# Fitting a nanobody to a Brevibacillus protein

The target is a nucleotidyltransferase domain-containing protein from Brevibacillus, possibly just one domain of it. Every structure and binding change here is a computational prediction, not an observation.

Target sequence: MHRQSIMNRIEQDLLKDSNILSVFYGGSIGNQNTDLHSDIDLRIVVKDEFYEEYLALKKQRAKNWGNVLFYEDDPLANYSVAHFSSFIKVDSFYYRAEDMQPSMVTS

Starting nanobody: EVQLVESGGGLVQAGESLRLSCAASGSISSATVSGWYRQPPGKQREGVAAIYRSGTTGYAESVKGRFAISKANAKNTVYLQMNSLRPEDTAVYYCKVEKRRRDYWGQGTQVTVSS

Co-folded model of the target and the binder:
């Protein structure tokens, strides 16, 4: 399964969810070593009142995007890492809207 | 830092077997995943096999049932047993270990399978 195929499934899953305010790719998706099975760095901004529910279900959510062989789980973390059968790794980070920082101005 | 050195490649006839070894300079017991990739002539590097910290294994569809990945934590070594080799398995094989969110790669070993 290609990286683009997983990205398409991510977008189909997340962009129709009315409790998700924003989805974007973070980190250096272009910071690729020579490995063509690049990681996806996924950032998910959730309505404040749904944040804890989405964190509790982050492992189940990743299963919507493909066949997961291994899941790096930390139940207290705001992120998870799913390893797919296509040798693609997806890092998912969950934020509340109040956790987001303006890009250049914080005070 | 982890240094990885592959060995066991060579020239074999179709239908024969080879066993690749990847010796790591440090512990691999805590590695999130250890695996093998290959780059066929004129093609992009592709995943072949992976073994995760949980013991779960994964394989490319083209090698399922013929290849087996394993690791020996006491020897800091990852193995790839390659059975029933085919000419299309010809490639440079690379070992990869992911530890603490960093990828470490070997320099590769050539496997050539003649008909």
């Amino acid at each position: 399964m290609h990286r683009q195929s997983i990205m398409n499934r991510i977008e189909q899953d997340l962009l129709k969810d009315s409790n998700i305010l924003s989805v974007f790719y973070g980190g250096s998706i272009g910071n690729q070593n020579t490995d063509l099975h690049s990681d996806i760095d996924l950032r998910i901004v959730v309505k404040d009142e749904f944040y804890e529910e989405y964190l509790a279900l982050k492992k189940q959510r990743a299963k919507n995007w493909g066949n997961v062989l291994f899941y790096e789980d930390d139940p207290l973390a705001n992120y998870s890492v799913a390893h797919f059968s296509s040798f693609i790794k997806v890092d998912s980070f969950y934020y509340r809207a109040e956790d987001m920082q303006p890009s250049m101005v914080t005070s | 830092e982890v240094q990885l050195v592959e060995s066991g490649g060579g020239l074999v006839q179709a239908g024969e077997s080879l066993r690749l070894s990847c010796a790591a300079s440090g512990s691999i017991s805590s590695a999130t995943v250890s695996g093998w990739y290959r780059q066929p002539p004129g093609k992009q590097r592709e995943g072949v096999a992976a073994i995760y910290r949980s013991g779960t294994t994964g394989y490319a569809e083209s090698v399922k049932g013929r290849f087996a990945i394993s690791k020996a934590n006491a020897k800091n070594t990852v193995y790839l047993q390659m059975n029933s080799l085919r000419p299309e398995d010809t490639a440079v094989y690379y070992c990869k270990v992911e530890k603490r969110r960093r990828d470490y790669w070997g320099q590769g070993t050539q496997v050539t399978v003649s008909s």

Residues are numbered sequentially along each chain, without an antibody numbering scheme.

The nanobody starts out against the target's strands. In its CDR2 loop, Tyr52 rests on target Leu69, Phe70 and His83, Arg53 and Ser54 lean on Phe70, and Ala50 meets Phe87. CDR1's Thr32 touches target Phe70 and Glu72. In CDR3, Arg101 lies against target Tyr79, while Glu98 forms a salt bridge with Lys89 but sits near the like-charged Glu72.

Mutations are always in the nanobody, and the residues they contact are the target's. Each trial builds on, and is compared with, the best design so far.

## Trial 1

Problem: What do Tyr52 to Leu, Gly58 to Asn and Asp103 to Gly do together? Tyr52 covers Leu69, Phe70 and His83, Gly58 grazes Leu69 and Phe87, and CDR3's Asp103 has no lasting contact.

Solution: The variant ranks far worse and cannot be placed reliably on the target. Losing the aromatic ring is a plausible cause, though the mutations cannot be separated here.

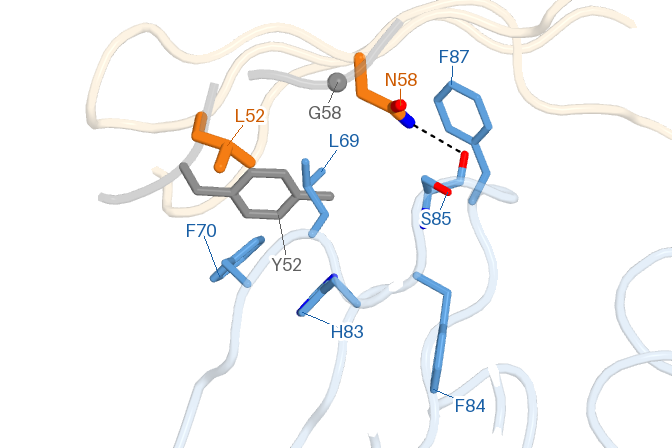
Tyr52 to Leu and Gly58 to Asn near Leu69, Phe70 and Phe87, with old side chains gray, new ones orange and target residues blue. Here and below, any dashes link polar atoms that lie close in one sampled model; the text follows the consensus of the predictions, so the two can differ.

## Trial 2

Problem: Ser54 leans on Phe70. How does Ser54 to Asn fare?

Solution: It is predicted to improve binding and is carried forward. Asn54 touches the same ring. Its larger amide may cover Phe70 better, but no new contact explains the gain.

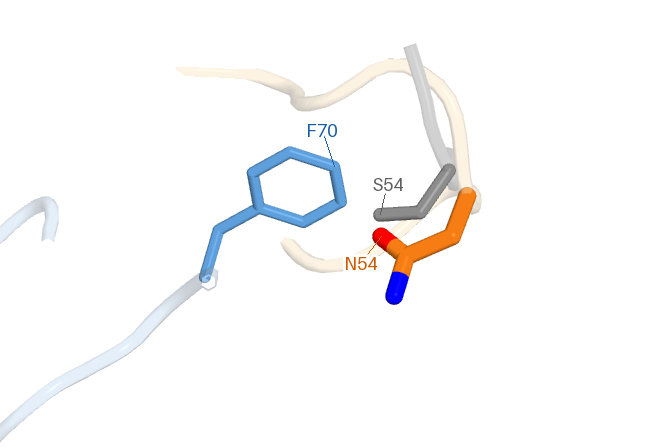
Ser54 to Asn beside Phe70.

## Trial 3

Problem: CDR1's Val33 brushes His83, Gly58 grazes Leu69 and Phe87, and Glu98 pairs with Lys89. What follows from Val33 to Ser, Gly58 to Asp and Glu98 to Tyr?

Solution: This is a much poorer predicted binder, with no dependable binding position. Removing a salt bridge and putting a charge near hydrophobic residues could both contribute.

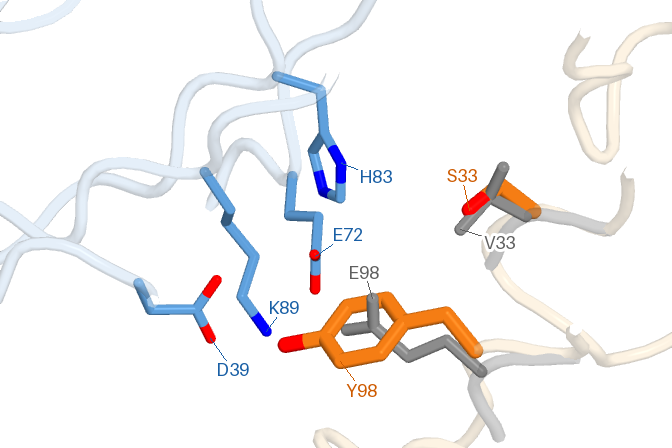
Glu98 to Tyr and Val33 to Ser, overlaid on the earlier pose near Glu72, His83 and Lys89.

## Trial 4

Problem: Arg53 lies against Phe70. What does Arg53 to Leu change?

Solution: The ranking is about the same, and the mutation is not kept. Leu53 also meets Phe70, suggesting that this contact needs no positive charge.

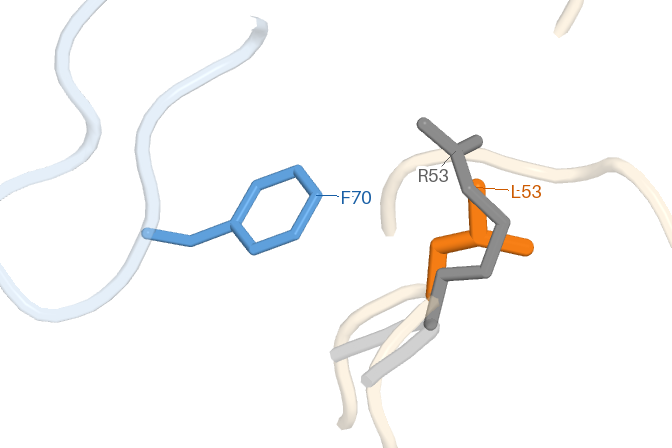
Arg53 to Leu beside Phe70.

## Trial 5

Problem: Thr32 touches Phe70 and Glu72, Tyr52 covers Leu69, Phe70 and His83, and CDR2's Tyr59 skims Phe87. What about Thr32 to Lys, Tyr52 to Trp and Tyr59 to Val?

Solution: The modelled interface deteriorates sharply, leaving the placement uncertain. Two larger side chains may crowd Phe70.

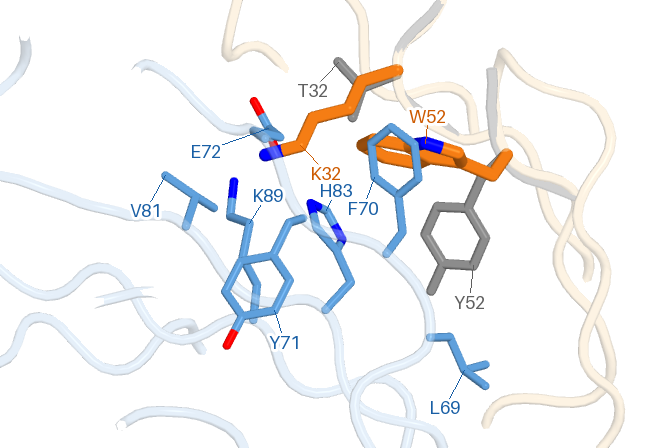
Tyr52 to Trp and Thr32 to Lys, overlaid on the earlier pose near Phe70, Glu72 and His83.

## Trial 6

Problem: How do Tyr52 to Phe, Tyr59 to Asn and Glu98 to Gly combine? The old residues respectively cover the Phe70 patch, skim Phe87 and pair with Lys89.

Solution: The result is expected to be a weaker binder. Phe52 keeps tyrosine's contacts, Asn59 still skims Phe87, and Val33 settles on His83. However, Gly98 makes no salt bridge and Thr32 leaves Phe70, so the missing hydroxyl at 52 need not be the cause.

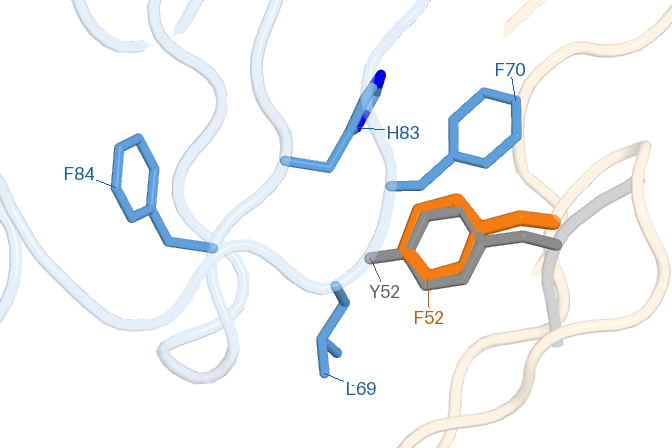
Tyr52 to Phe among Leu69, Phe70 and His83.

## Trial 7

Problem: Val33 brushes His83, Ala50 meets Phe87, and CDR2's Thr56 just reaches Leu69. What comes of Val33 to Glu, Ala50 to Met and Thr56 to Leu?

Solution: Together they are predicted to impair binding greatly. Met50 retains Phe87, Leu56 settles on Leu69, and Asn54 hydrogen-bonds to Leu69's backbone. Glu33, however, brings a charge that only brushes His83, and nanobody Lys96 now sits near the like-charged Lys89. Those costs may outweigh the added contacts.

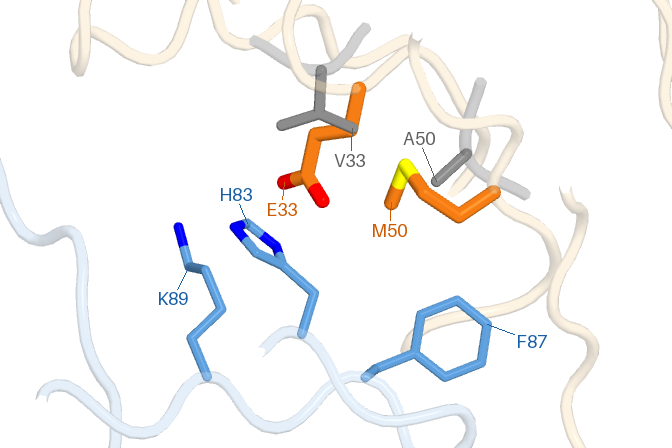
Ala50 to Met and Val33 to Glu near His83, Phe87 and Lys89.

## Trial 8

Problem: Arg53 lies on Phe70, Gly58 grazes Leu69 and Phe87, and Glu98 sits between Lys89 and Glu72. What happens with Arg53 to Leu, Gly58 to Tyr and Glu98 to Arg?

Solution: The modelled interface improves, and all three are carried forward. The nanobody shifts, with Leu53 still on Phe70. Tyr58 spreads over Leu69, Ser85, Ser86 and Phe87, hydrogen-bonding to Ser86's backbone and side chain. Arg98 forms a salt bridge with Glu72, though it lies against the like-charged Lys89.

Elsewhere, Thr32 hydrogen-bonds to Glu72 and Asn54 to Leu69's backbone, while Thr56 settles on Leu69. Since Leu53 alone made little difference, the gain probably involves Tyr58, Arg98 or both.

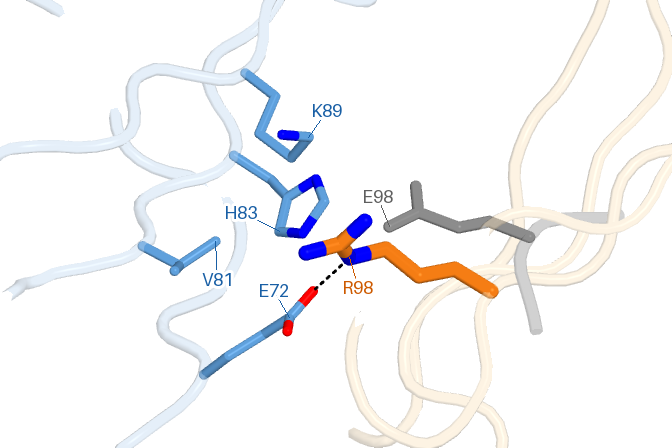
Glu98 to Arg near Glu72 and Lys89.

## Trial 9

Problem: Tyr52 still covers Leu69, Phe70 and His83. What does Tyr52 to Leu do alone?

Solution: It ranks far worse, and no convincing complex emerges. Leucine is hydrophobic too, so the patch seems to need the reach and flat face of a ring.

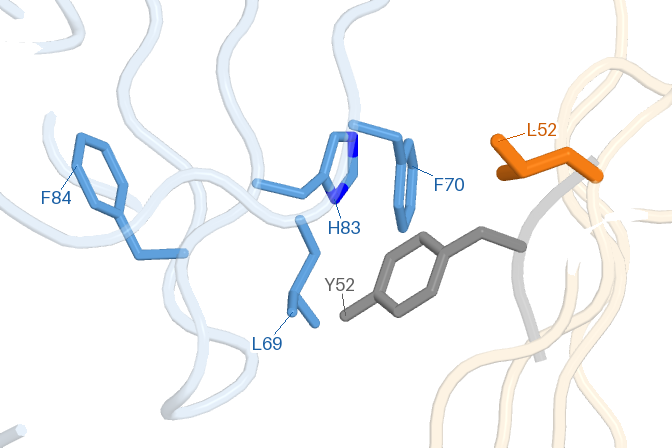
Tyr52 to Leu among Leu69, Phe70 and His83.

## Trial 10

Problem: On that same patch, how does Tyr52 to Trp fare alone?

Solution: It is a poorer predicted binder. Trp52 keeps tyrosine's partners, but Asn54 and Thr56 lose their hold on Leu69. The wider ring may nudge its neighbours away.

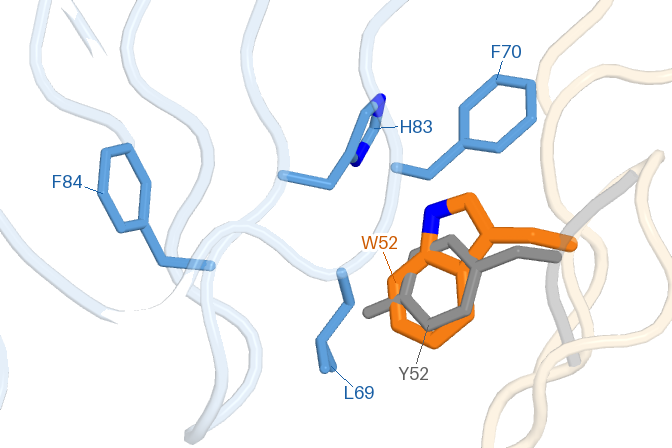
Tyr52 to Trp among Leu69, Phe70 and His83.

## Trial 11

Problem: Tyr58 spans Leu69 and Ser85 through Phe87, Tyr59 skims Phe87, and Arg101 hydrogen-bonds to Tyr79. What follows from Tyr58 to Lys, Tyr59 to Glu and Arg101 to Phe?

Solution: The variant is expected to be a far weaker binder, and its position is unresolved. Giving up both Tyr58's ring and Arg101's hydrogen bond may remove support at separate sites.

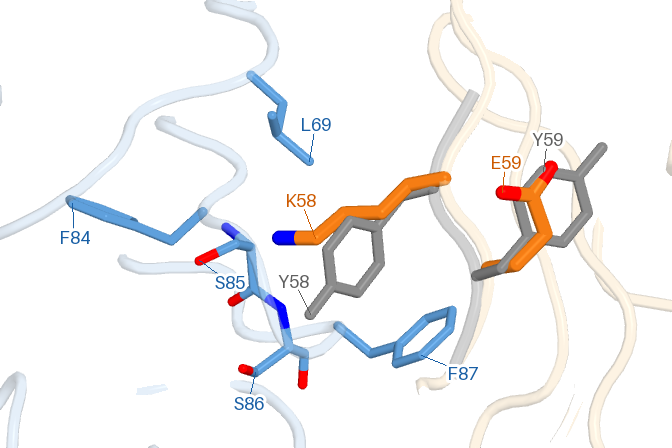
Tyr58 to Lys and Tyr59 to Glu, overlaid on the earlier pose near Leu69, Ser86 and Phe87.

## Trial 12

Problem: Asn54 touches Phe70 and bonds to Leu69's backbone, Thr56 rests on Leu69, and Tyr58 bonds to Ser86. What about Asn54 to Met, Thr56 to Phe and Tyr58 to Leu?

Solution: The design ranks much worse, without a trustworthy pose. These nonpolar side chains cannot replace the hydrogen bonds, which may be part of the reason.

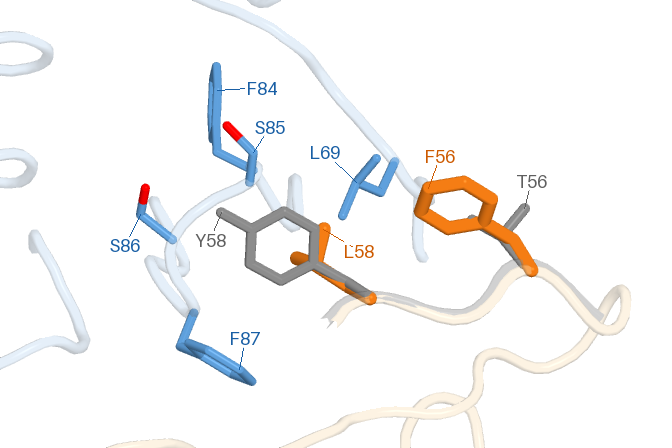
Tyr58 to Leu and Thr56 to Phe, overlaid on the earlier pose near Leu69, Ser86 and Phe87.

## Trial 13

Problem: Thr32 bonds to Glu72, while Thr56 and Tyr58 share Leu69. How do Thr32 to Lys, Thr56 to Trp and Tyr58 to Leu fare?

Solution: They are predicted to impair binding severely, and the placement is doubtful. As in trial 12, bulk at 56 accompanies the loss of Tyr58, but either could matter, as could Lys32.

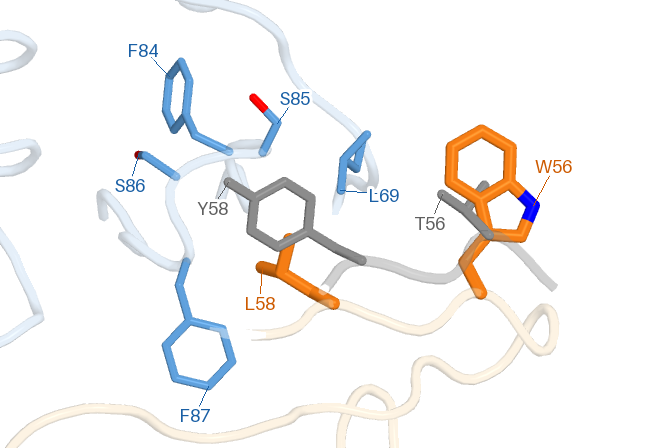
Tyr58 to Leu and Thr56 to Trp near Leu69, Ser86 and Phe87.

## Trial 14

Problem: Ala50 meets Phe87. What is the effect of Ala50 to Asn?

Solution: This is a better predicted binder and becomes the best design so far. Asn50 stays on Phe87, and framework residues join in, Ala60 on Phe87 and Trp105 on Asp35. Asn54 loses its bond to Leu69, and Tyr58 its bond to Ser86's side chain. A small resettling that broadens the interface may explain the gain.

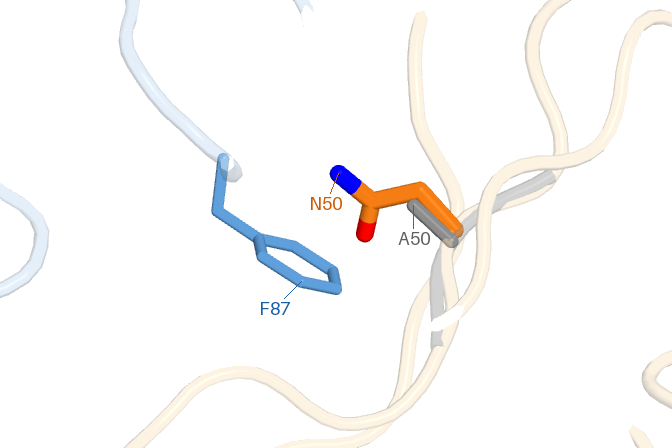
Ala50 to Asn beside Phe87.

## Trial 15

Problem: Tyr52 covers the Phe70 patch, Tyr59 skims Phe87, and Arg101 bonds to Tyr79. What comes of Tyr52 to His, Tyr59 to Val and Arg101 to Lys?

Solution: The modelled interface deteriorates greatly, with no clear binding position. Histidine's smaller, more polar ring may suit the patch poorly, though it is not tested alone.

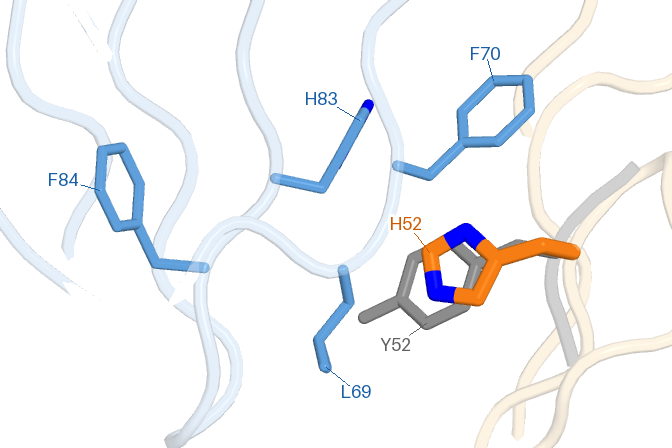
Tyr52 to His, overlaid on the earlier pose near Leu69, Phe70 and His83.

## Trial 16

Problem: Tyr52 and Tyr58 share Leu69, and Arg101 holds Tyr79. What do Tyr52 to Gln, Tyr58 to Asn and Arg101 to Lys do?

Solution: The variant ranks far worse and has no reliable placement. Amides probably cannot replace the broad surfaces of the two rings.

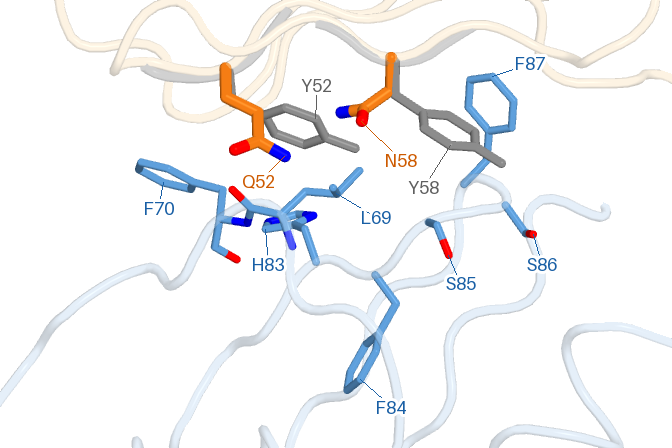
Tyr52 to Gln and Tyr58 to Asn, overlaid on the earlier pose near Leu69, Phe70 and Phe87.

## Trial 17

Problem: Arg98 lies against Glu72 and Lys89, forming a salt bridge with Glu72. How does Arg98 to Lys compare?

Solution: It is expected to be a weaker binder. Lys98 keeps the salt bridge and touches Lys89, but fits less closely against Glu72, and Trp105 leaves Asp35. Arginine's broad, flat tip appears to offer something beyond charge.

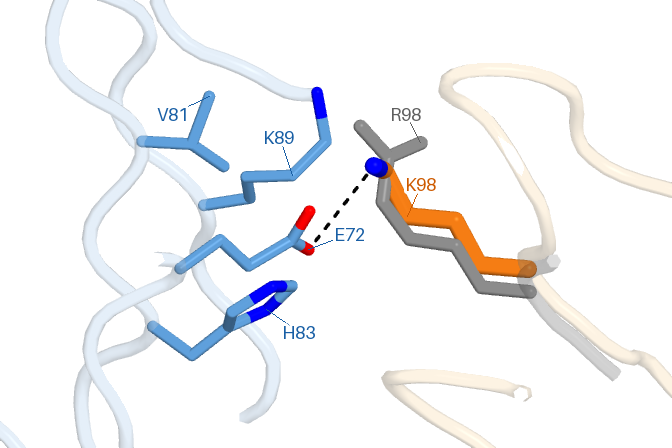
Arg98 to Lys near Glu72 and Lys89.

## Trial 18

Problem: Tyr52 rests on Leu69, Phe70 and His83. What does Tyr52 to Val do?

Solution: It is a much poorer predicted binder. Val52 reaches only Phe70. Although nanobody Tyr37 gains Phe87, Leu53 and Asn54 leave Phe70 and Val33 loses its contact with His83. The tyrosine seems to help seat its neighbours.

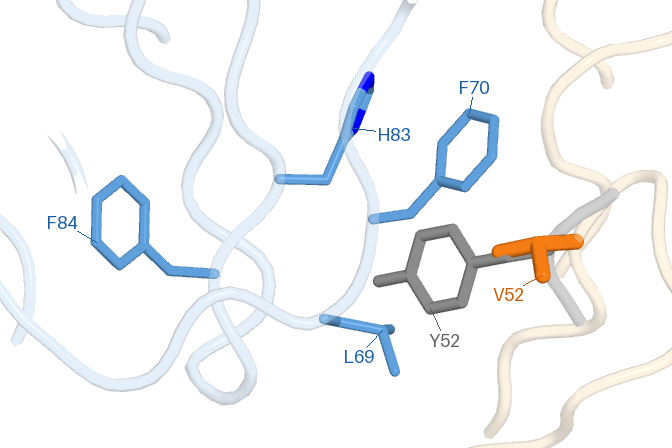
Tyr52 to Val near Leu69, Phe70 and His83.

## Trial 19

Problem: Asn54 touches Phe70, Thr56 just reaches Leu69, and Arg101 bonds to Tyr79. What follows from Asn54 to Lys, Thr56 to Asp and Arg101 to Lys?

Solution: The combination ranks far worse. Lys101 keeps the Tyr79 bond and adds a salt bridge with Asp74, but Lys54 and Asp56 find no stable partners. Tyr52 loses His83, and Tyr58 gives up Ser86 for a bond to Ser85's backbone. Charges beside the hydrophobic patch may be unsettling CDR2.

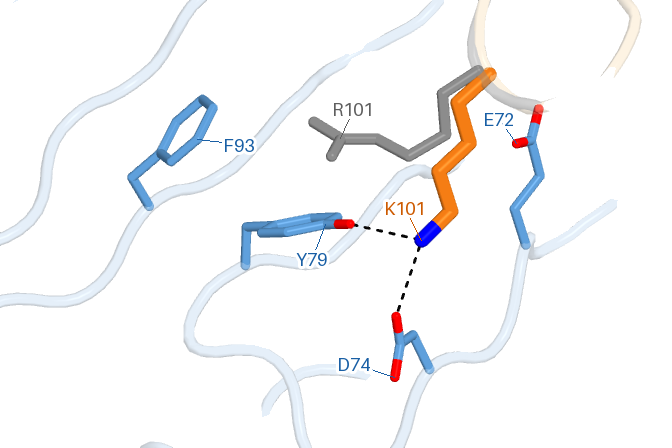
Arg101 to Lys near Asp74 and Tyr79.

## The resulting design

The overall best comes from trial 14 and carries Ala50 to Asn, Arg53 to Leu, Ser54 to Asn, Gly58 to Tyr and Glu98 to Arg. It ranks far better than the start, with a confidently predicted interface.

Final nanobody: EVQLVESGGGLVQAGESLRLSCAASGSISSATVSGWYRQPPGKQREGVANIYLNGTTYYAESVKGRFAISKANAKNTVYLQMNSLRPEDTAVYYCKVRKRRRDYWGQGTQVTVSS

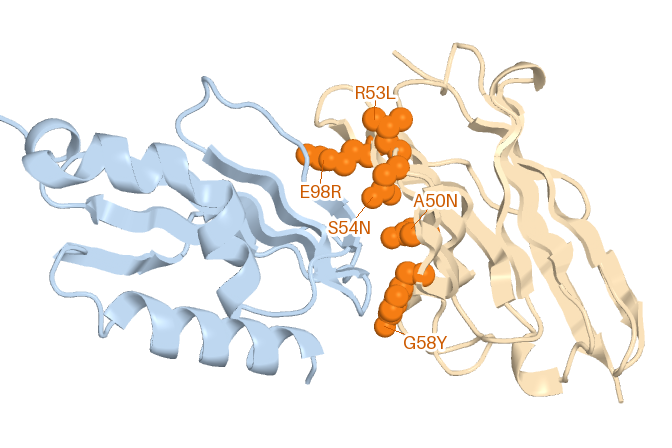
The final complex, with the target pale blue, the nanobody pale orange and the changed side chains as orange spheres.

## What this target wants

The predictions favor aromatic coverage of the target's strands. Nanobody Tyr52 fits target Leu69, Phe70 and His83, where tryptophan ranks worse and leucine or valine far worse. Tyr58 covers target Leu69 and Ser85 through Phe87 and bonds to Ser86's backbone, although its contribution is never isolated.

Around these rings, the predictions favor asparagine at nanobody positions 50 and 54, against target Phe87 and Phe70, while 53 accepts leucine or arginine. Arginine beats lysine at 98, facing target Glu72. Thr32 and Arg101 supply hydrogen bonds to target Glu72 and Tyr79.

Avoid shrinking or enlarging the ring at 52. Bulk at 56 and new charges at 32, 33, 54, 56, 58 or 59 also call for caution, though they appear only in combinations, all of which are much poorer predicted binders.